Researcher: The target is a nucleoside deaminase from the Patescibacteria group, possibly a single domain of it: MDKGDEKFMKIAIEEAQNAQWPFGAVLVKDGKLIAQAGSGDGNDRDGLIDPTAHAEVNVIRKACKKLKTHNLKDMTMYASCEPCALCIGAAWYAGIRDIVYGTTIKEMNKRTVDTWGDIDLRFPFECAEWPLHQKIALRGGIFKEEIMSLYPKKD

The starting design is a minibinder of 91 residues: DDELDKMMKQLNDDVEGLDPEAVQQTIAAIKAYLGVSESNEEAFKEIEKKALALLKEIKATDDPKERAKKMEKLKKVVKQFQRYSKRPPPH

Where do they meet?

Modeller: The site includes a target stretch from A16 to F23, loops around L48 and H54, a helical patch at D114 to W116, and the tail from P152 to D155. The binder starts with helix 3 and the preceding loop against that tail, helix 4 across the target's Q20 and W21, and its closing loop near F23 and H54. All the structures and changes in binding here are computed predictions, unconfirmed by measurement. Each design is compared with the parent sequence, meaning the best one so far.

Researcher: What does S39N, in the binder's helix 3, do?

Modeller: It ranks about level with the parent sequence and is not kept. The serine lies against the target's K153 and D155 and hydrogen bonds to D155. Asparagine, also small and polar, retains that bond and the K153 contact. The binder's S37 loses its own bond to D155, with no evident cost.

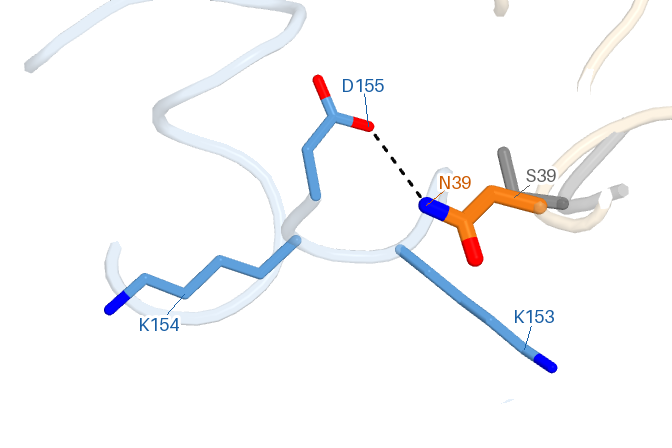
The S39N replacement beside target residues K153, K154 and D155, with the old side chain gray, the new one orange and the target's residues blue. These views use one predicted model apiece and draw its polar contacts as dashes; the text follows the consensus of the predictions, so the two can differ.

Researcher: What about S37L, K76M, R83K and P90T together?

Modeller: That design ranks lower and is dropped. In the parent sequence, S37 hydrogen bonds to the target's D155, K76 grazes its N18 to Q20, and P90 rests on its W21. The binder's R83 lies against the target's W21 and P22 and bonds to the backbone of A16, A19 and Q20. The variant cannot be placed reliably on the target, so its contacts are unknown, and no single replacement can be blamed.

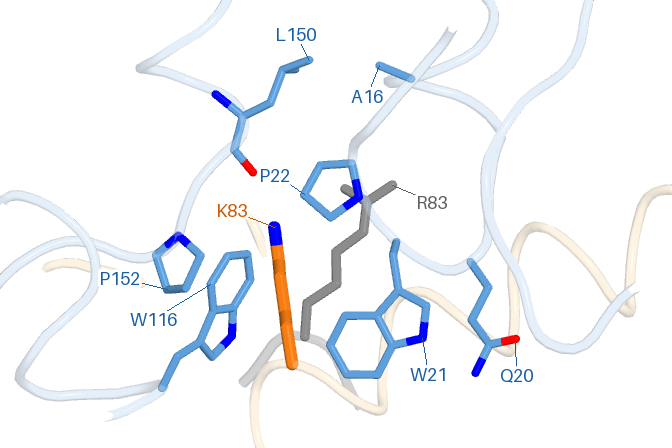
R83K, with the variant laid onto the earlier design's pose, among target residues A16, Q20, W21, P22 and W116.

Researcher: And R87I, in the binder's closing loop?

Modeller: This one ranks higher and becomes the parent sequence. Arginine only brushes the target's T115 and W116, and isoleucine only brushes W21 and W116. Further off, the binder's S39 exchanges its contact with the target's D155 for a hydrogen bond to the K154 backbone, while the binder's N40 settles against P152 and bonds to the K153 backbone. A hydrophobic side chain may suit the nearby tryptophans, but such light contacts do not explain the gain.

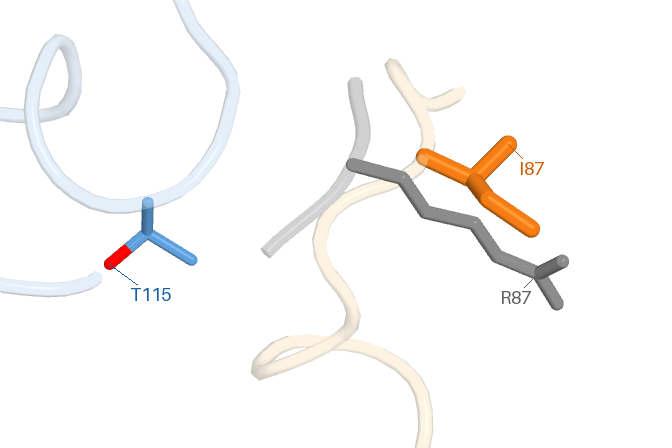
The R87I replacement near the target's T115.

Researcher: How does H91V fare, at the binder's C-terminus?

Modeller: The ranking is essentially unchanged, so histidine stays. It touches the target's F23 and M108, and its backbone hydrogen bonds to H54. Valine keeps F23 and reaches F123, but gives up the other contacts. The binder's P90 gains the target's P51 while losing a backbone bond to the target's S39, and the binder's K79 leaves D44. These gains and losses may roughly cancel.

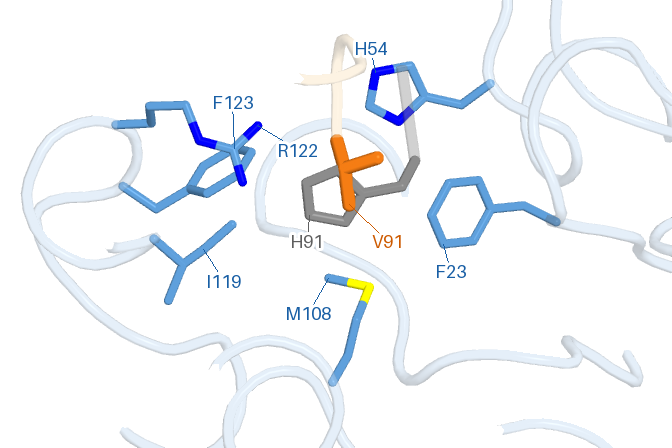
H91V among target residues including F23, H54, M108 and F123.

Researcher: What happens with D5M, A43D, P88M and H91Q in one design?

Modeller: Together they rank higher, and all four carry forward. Positions 5, in helix 1, and 43, in helix 3, have no steady target contact in the parent sequence. Now M5 meets the target's hydrophobic I49, and D43 forms a salt bridge with its K153. In the closing loop, M88 keeps proline's contact with the target's I119 and adds L121. Q91 retains F23 and the bond to H54, loses M108, and adds hydrogen bonds to the backbone of the target's A55 and E82. The binder's I87 also closes onto W21. Any of these could help, and the credit cannot be divided.

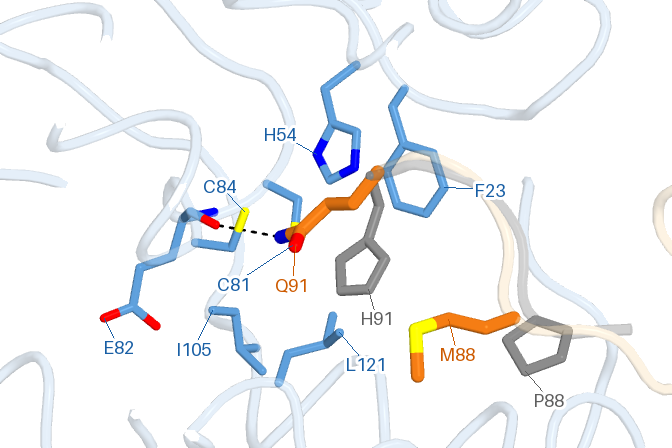
H91Q and P88M with target residues including F23, H54, E82 and L121.

Researcher: What does N40S do in helix 3?

Modeller: It ranks far lower, and asparagine is retained. The binder's N40 fits against the target's P152 and K153 and hydrogen bonds to the K153 backbone. Serine loses the bond and hardly reaches either residue. Both side chains are polar, so the likely difference is that the amide extends far enough to hold the target's tail.

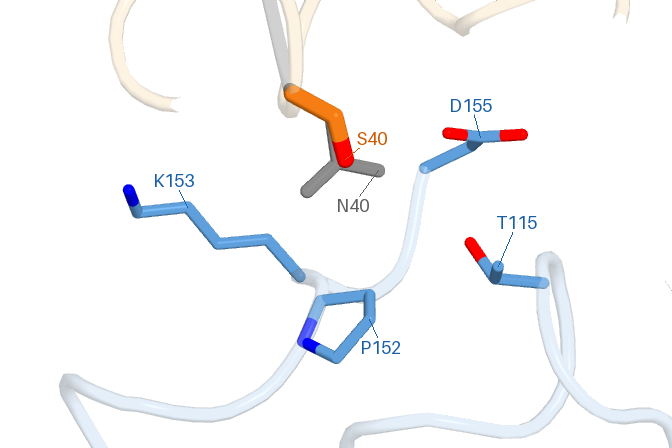
N40S beside the target's P152, K153 and D155.

Researcher: And R83K by itself, in helix 4?

Modeller: Lysine ranks lower, so the parent sequence stands. Arginine here hydrogen bonds to the backbone of the target's A16, Q17, A19 and Q20, and lies against W21 and P22. Lysine keeps P22 and the bond from its own backbone to W116, but loses W21 and that cluster of bonds, reaching the backbone of the target's L150 instead. The binder's Q80, Q82 and P90 also lose contacts, though Q82 gains some packing with the target's Q20. Charge alone seems insufficient: arginine's flat guanidinium group can serve several carbonyl oxygens over a wider span than lysine's amine.

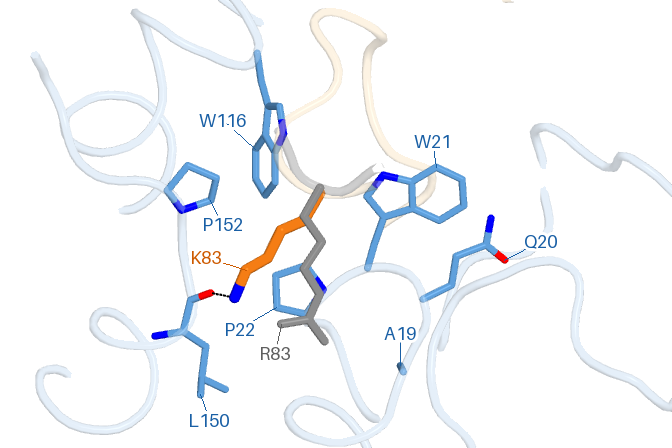
R83K among target residues including A19, Q20, W21, P22 and L150.

Researcher: What about R83L?

Modeller: The design ranks far lower and is discarded. The prediction settles on no dependable pose for it, so the new contacts cannot be described. Leucine has no side-chain hydrogen bond donor, which suggests it cannot take over arginine's hold on the target's backbone around A16 to Q20.

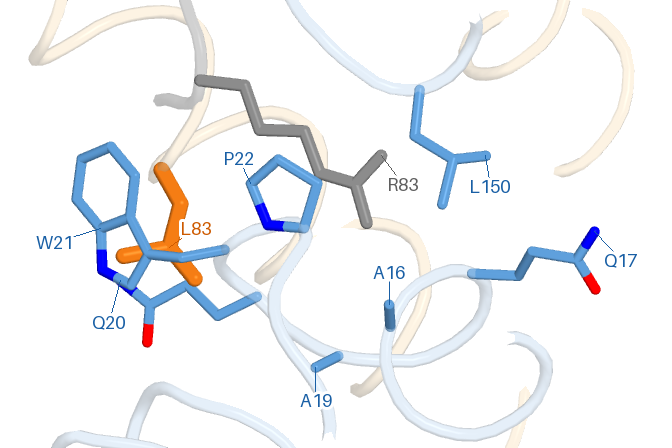
R83L, with the variant laid onto the earlier design's pose, near target residues A16, Q17, A19, Q20 and W21.

Researcher: How does Q91L fare?

Modeller: Leucine ranks higher here, giving a new parent sequence. Glutamine's hydrogen bonds to the target's H54, A55 and E82 disappear, while leucine keeps F23 and adds I105. Burying a hydrophobic side chain between those two may be worth more than bonds that compete with water. Valine brings no gain over histidine in an earlier parent sequence, so length and shape probably matter too.

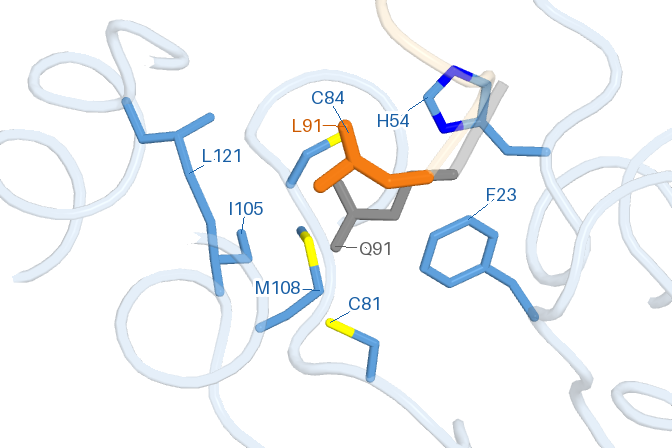
Q91L among target residues including F23, H54, I105 and M108.

Researcher: And Q82M, in helix 4?

Modeller: It ranks higher and is carried forward. Glutamine hydrogen bonds to the target's Q20 and touches W21. Methionine gives up the bond, stays on W21 and extends to the target's L48, while the binder's P90 gains contact with A53. A flexible, nonpolar side chain plausibly suits the space between a tryptophan and a leucine better than an amide does.

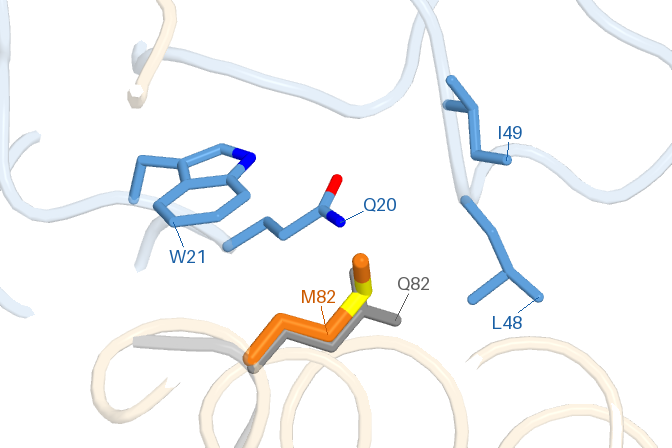
Q82M with the target's Q20, W21, L48 and I49.

Researcher: What does Y84N do, further along that helix?

Modeller: That replacement ranks far lower and is not kept. Tyrosine lies against the target's P152, a favorable pairing of an aromatic ring with a proline ring. With asparagine, the binder's placement is too uncertain to read contacts from. Losing that broad surface is a plausible cause, though the tyrosine might also support the binder's own fold.

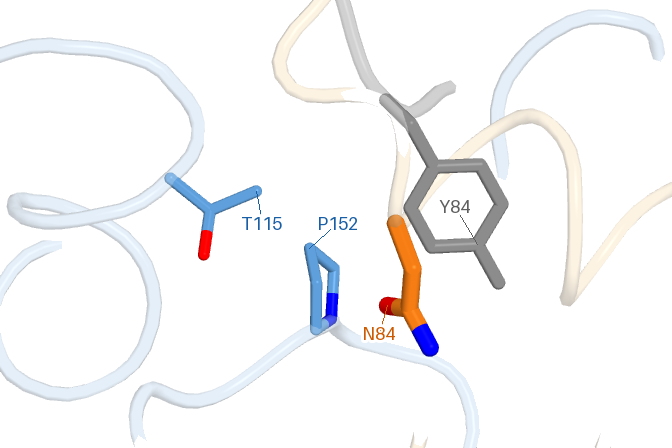
Y84N near the target's T115 and P152.

Researcher: What about K79T, also in helix 4?

Modeller: Threonine ranks far lower, so lysine remains. Lysine spans the target's Q20 and G47, whereas threonine touches Q20 and L48. The binder's hold on the target's tail also shifts: S37 loses its bond to D155, S39 switches from the K154 backbone to D155, and N40 leaves P152. The local change hardly explains so large a drop. Threonine is less favorable in helices, and it removes a positive charge near the target's acidic D41 and D46, so either effect might contribute.

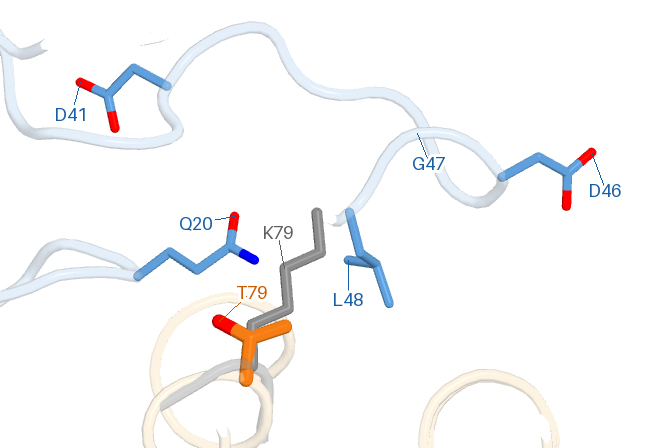
K79T among the target's Q20, D41, D46, G47 and L48.

Researcher: And R83E?

Modeller: It ranks far lower, leaving the parent sequence as it is. No trustworthy complex emerges for this design. Glutamate is shorter than arginine, negatively charged and an acceptor of hydrogen bonds, so it would be expected to suit the target's backbone carbonyls around A16 to Q20 poorly.

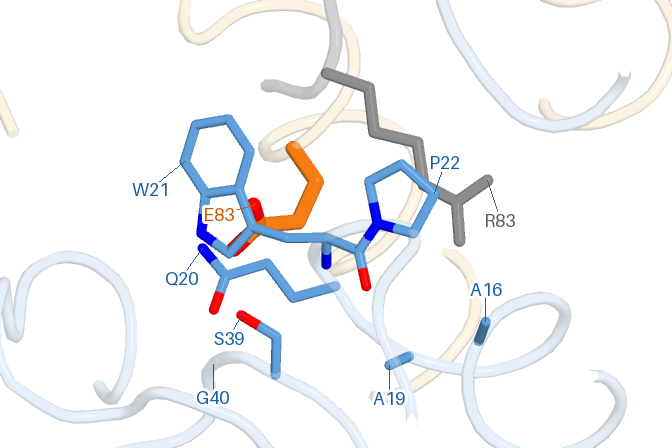
R83E, with the variant laid onto the earlier design's pose, near target residues A16, A19, Q20, W21 and P22.

Researcher: How does S37N fare, in the loop before helix 3?

Modeller: The design ranks lower, and serine stays. Serine's hydroxyl hydrogen bonds to the target's D155, while asparagine makes only glancing contact there. The lost bond may matter, but the S39N design loses it without penalty, so the fit of a larger side chain in this loop could also play a part.

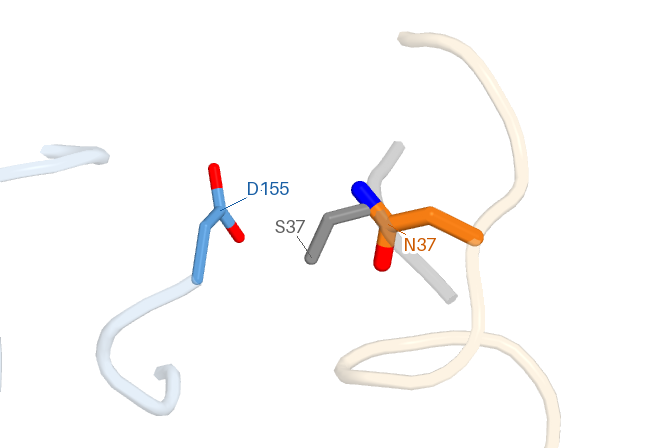
S37N beside the target's D155.

Researcher: What does R83M do?

Modeller: Methionine ranks far lower and is not adopted. Its pose on the target is unresolved. It offers much of arginine's length and flexibility without the charge or the hydrogen bond donors. Lysine, which has both, costs less than leucine, glutamate or methionine, so this position appears to need a positive donor group, preferably guanidinium.

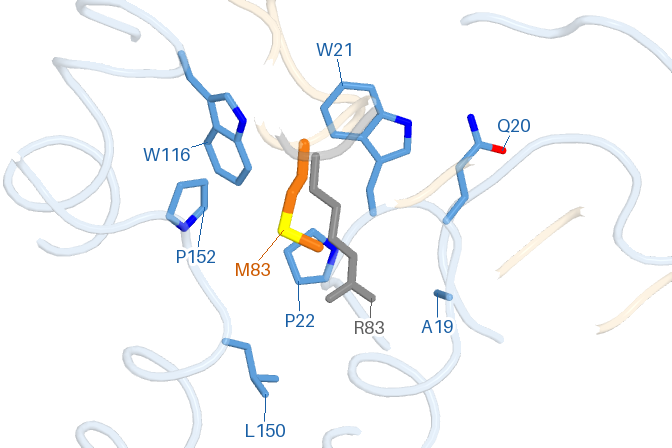
R83M among target residues including A19, Q20, W21, P22 and W116.

Researcher: Which design is best overall?

Modeller: The one made by Q82M, which carries D5M, A43D, Q82M, R87I, P88M and H91L relative to the start. It ranks far higher than the starting design, and its interface is predicted with confidence.

Its sequence is: DDELMKMMKQLNDDVEGLDPEAVQQTIAAIKAYLGVSESNEEDFKEIEKKALALLKEIKATDDPKERAKKMEKLKKVVKQFMRYSKIMPPL

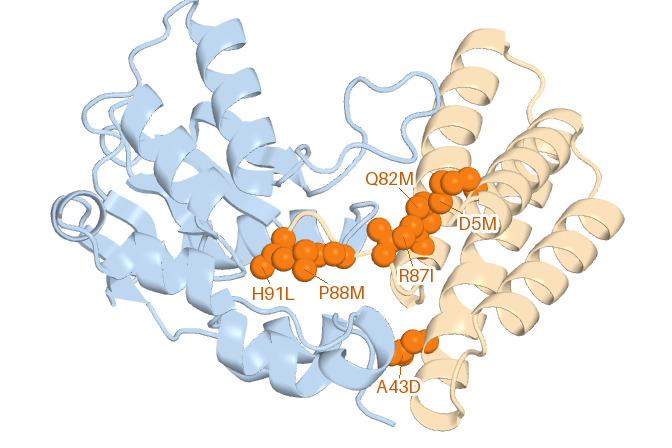
The whole final complex, with the target pale blue, the binder pale orange and the side chains that differ from the start as orange spheres.

Researcher: So what does this target want from a binder?

Modeller: The predictions favor a polar anchor with hydrophobic contacts around it. The anchor is the binder's R83, bonding to the target's backbone from A16 to Q20, with Q80 and a long K79 alongside. The target's W21 is covered by the binder's M82, I87, P89 and P90, and leucine at 91 suits the target's F23 and I105. For the target's tail, the predictions favor an aromatic Y84 against P152, an amide at 40 reaching the K153 backbone, and serine at 37 beside D155, while 39 accepts serine or asparagine. The binder's M5 and D43 complement the target's I49 and K153, but they and M88 are supported only as part of a group.

The predictions argue against replacing R83, even with lysine, against the shorter side chains tried at 40, 79 and 84, and against asparagine at 37. At 82 and 91, they favor a well-fitting nonpolar side chain over glutamine, even at the cost of hydrogen bonds.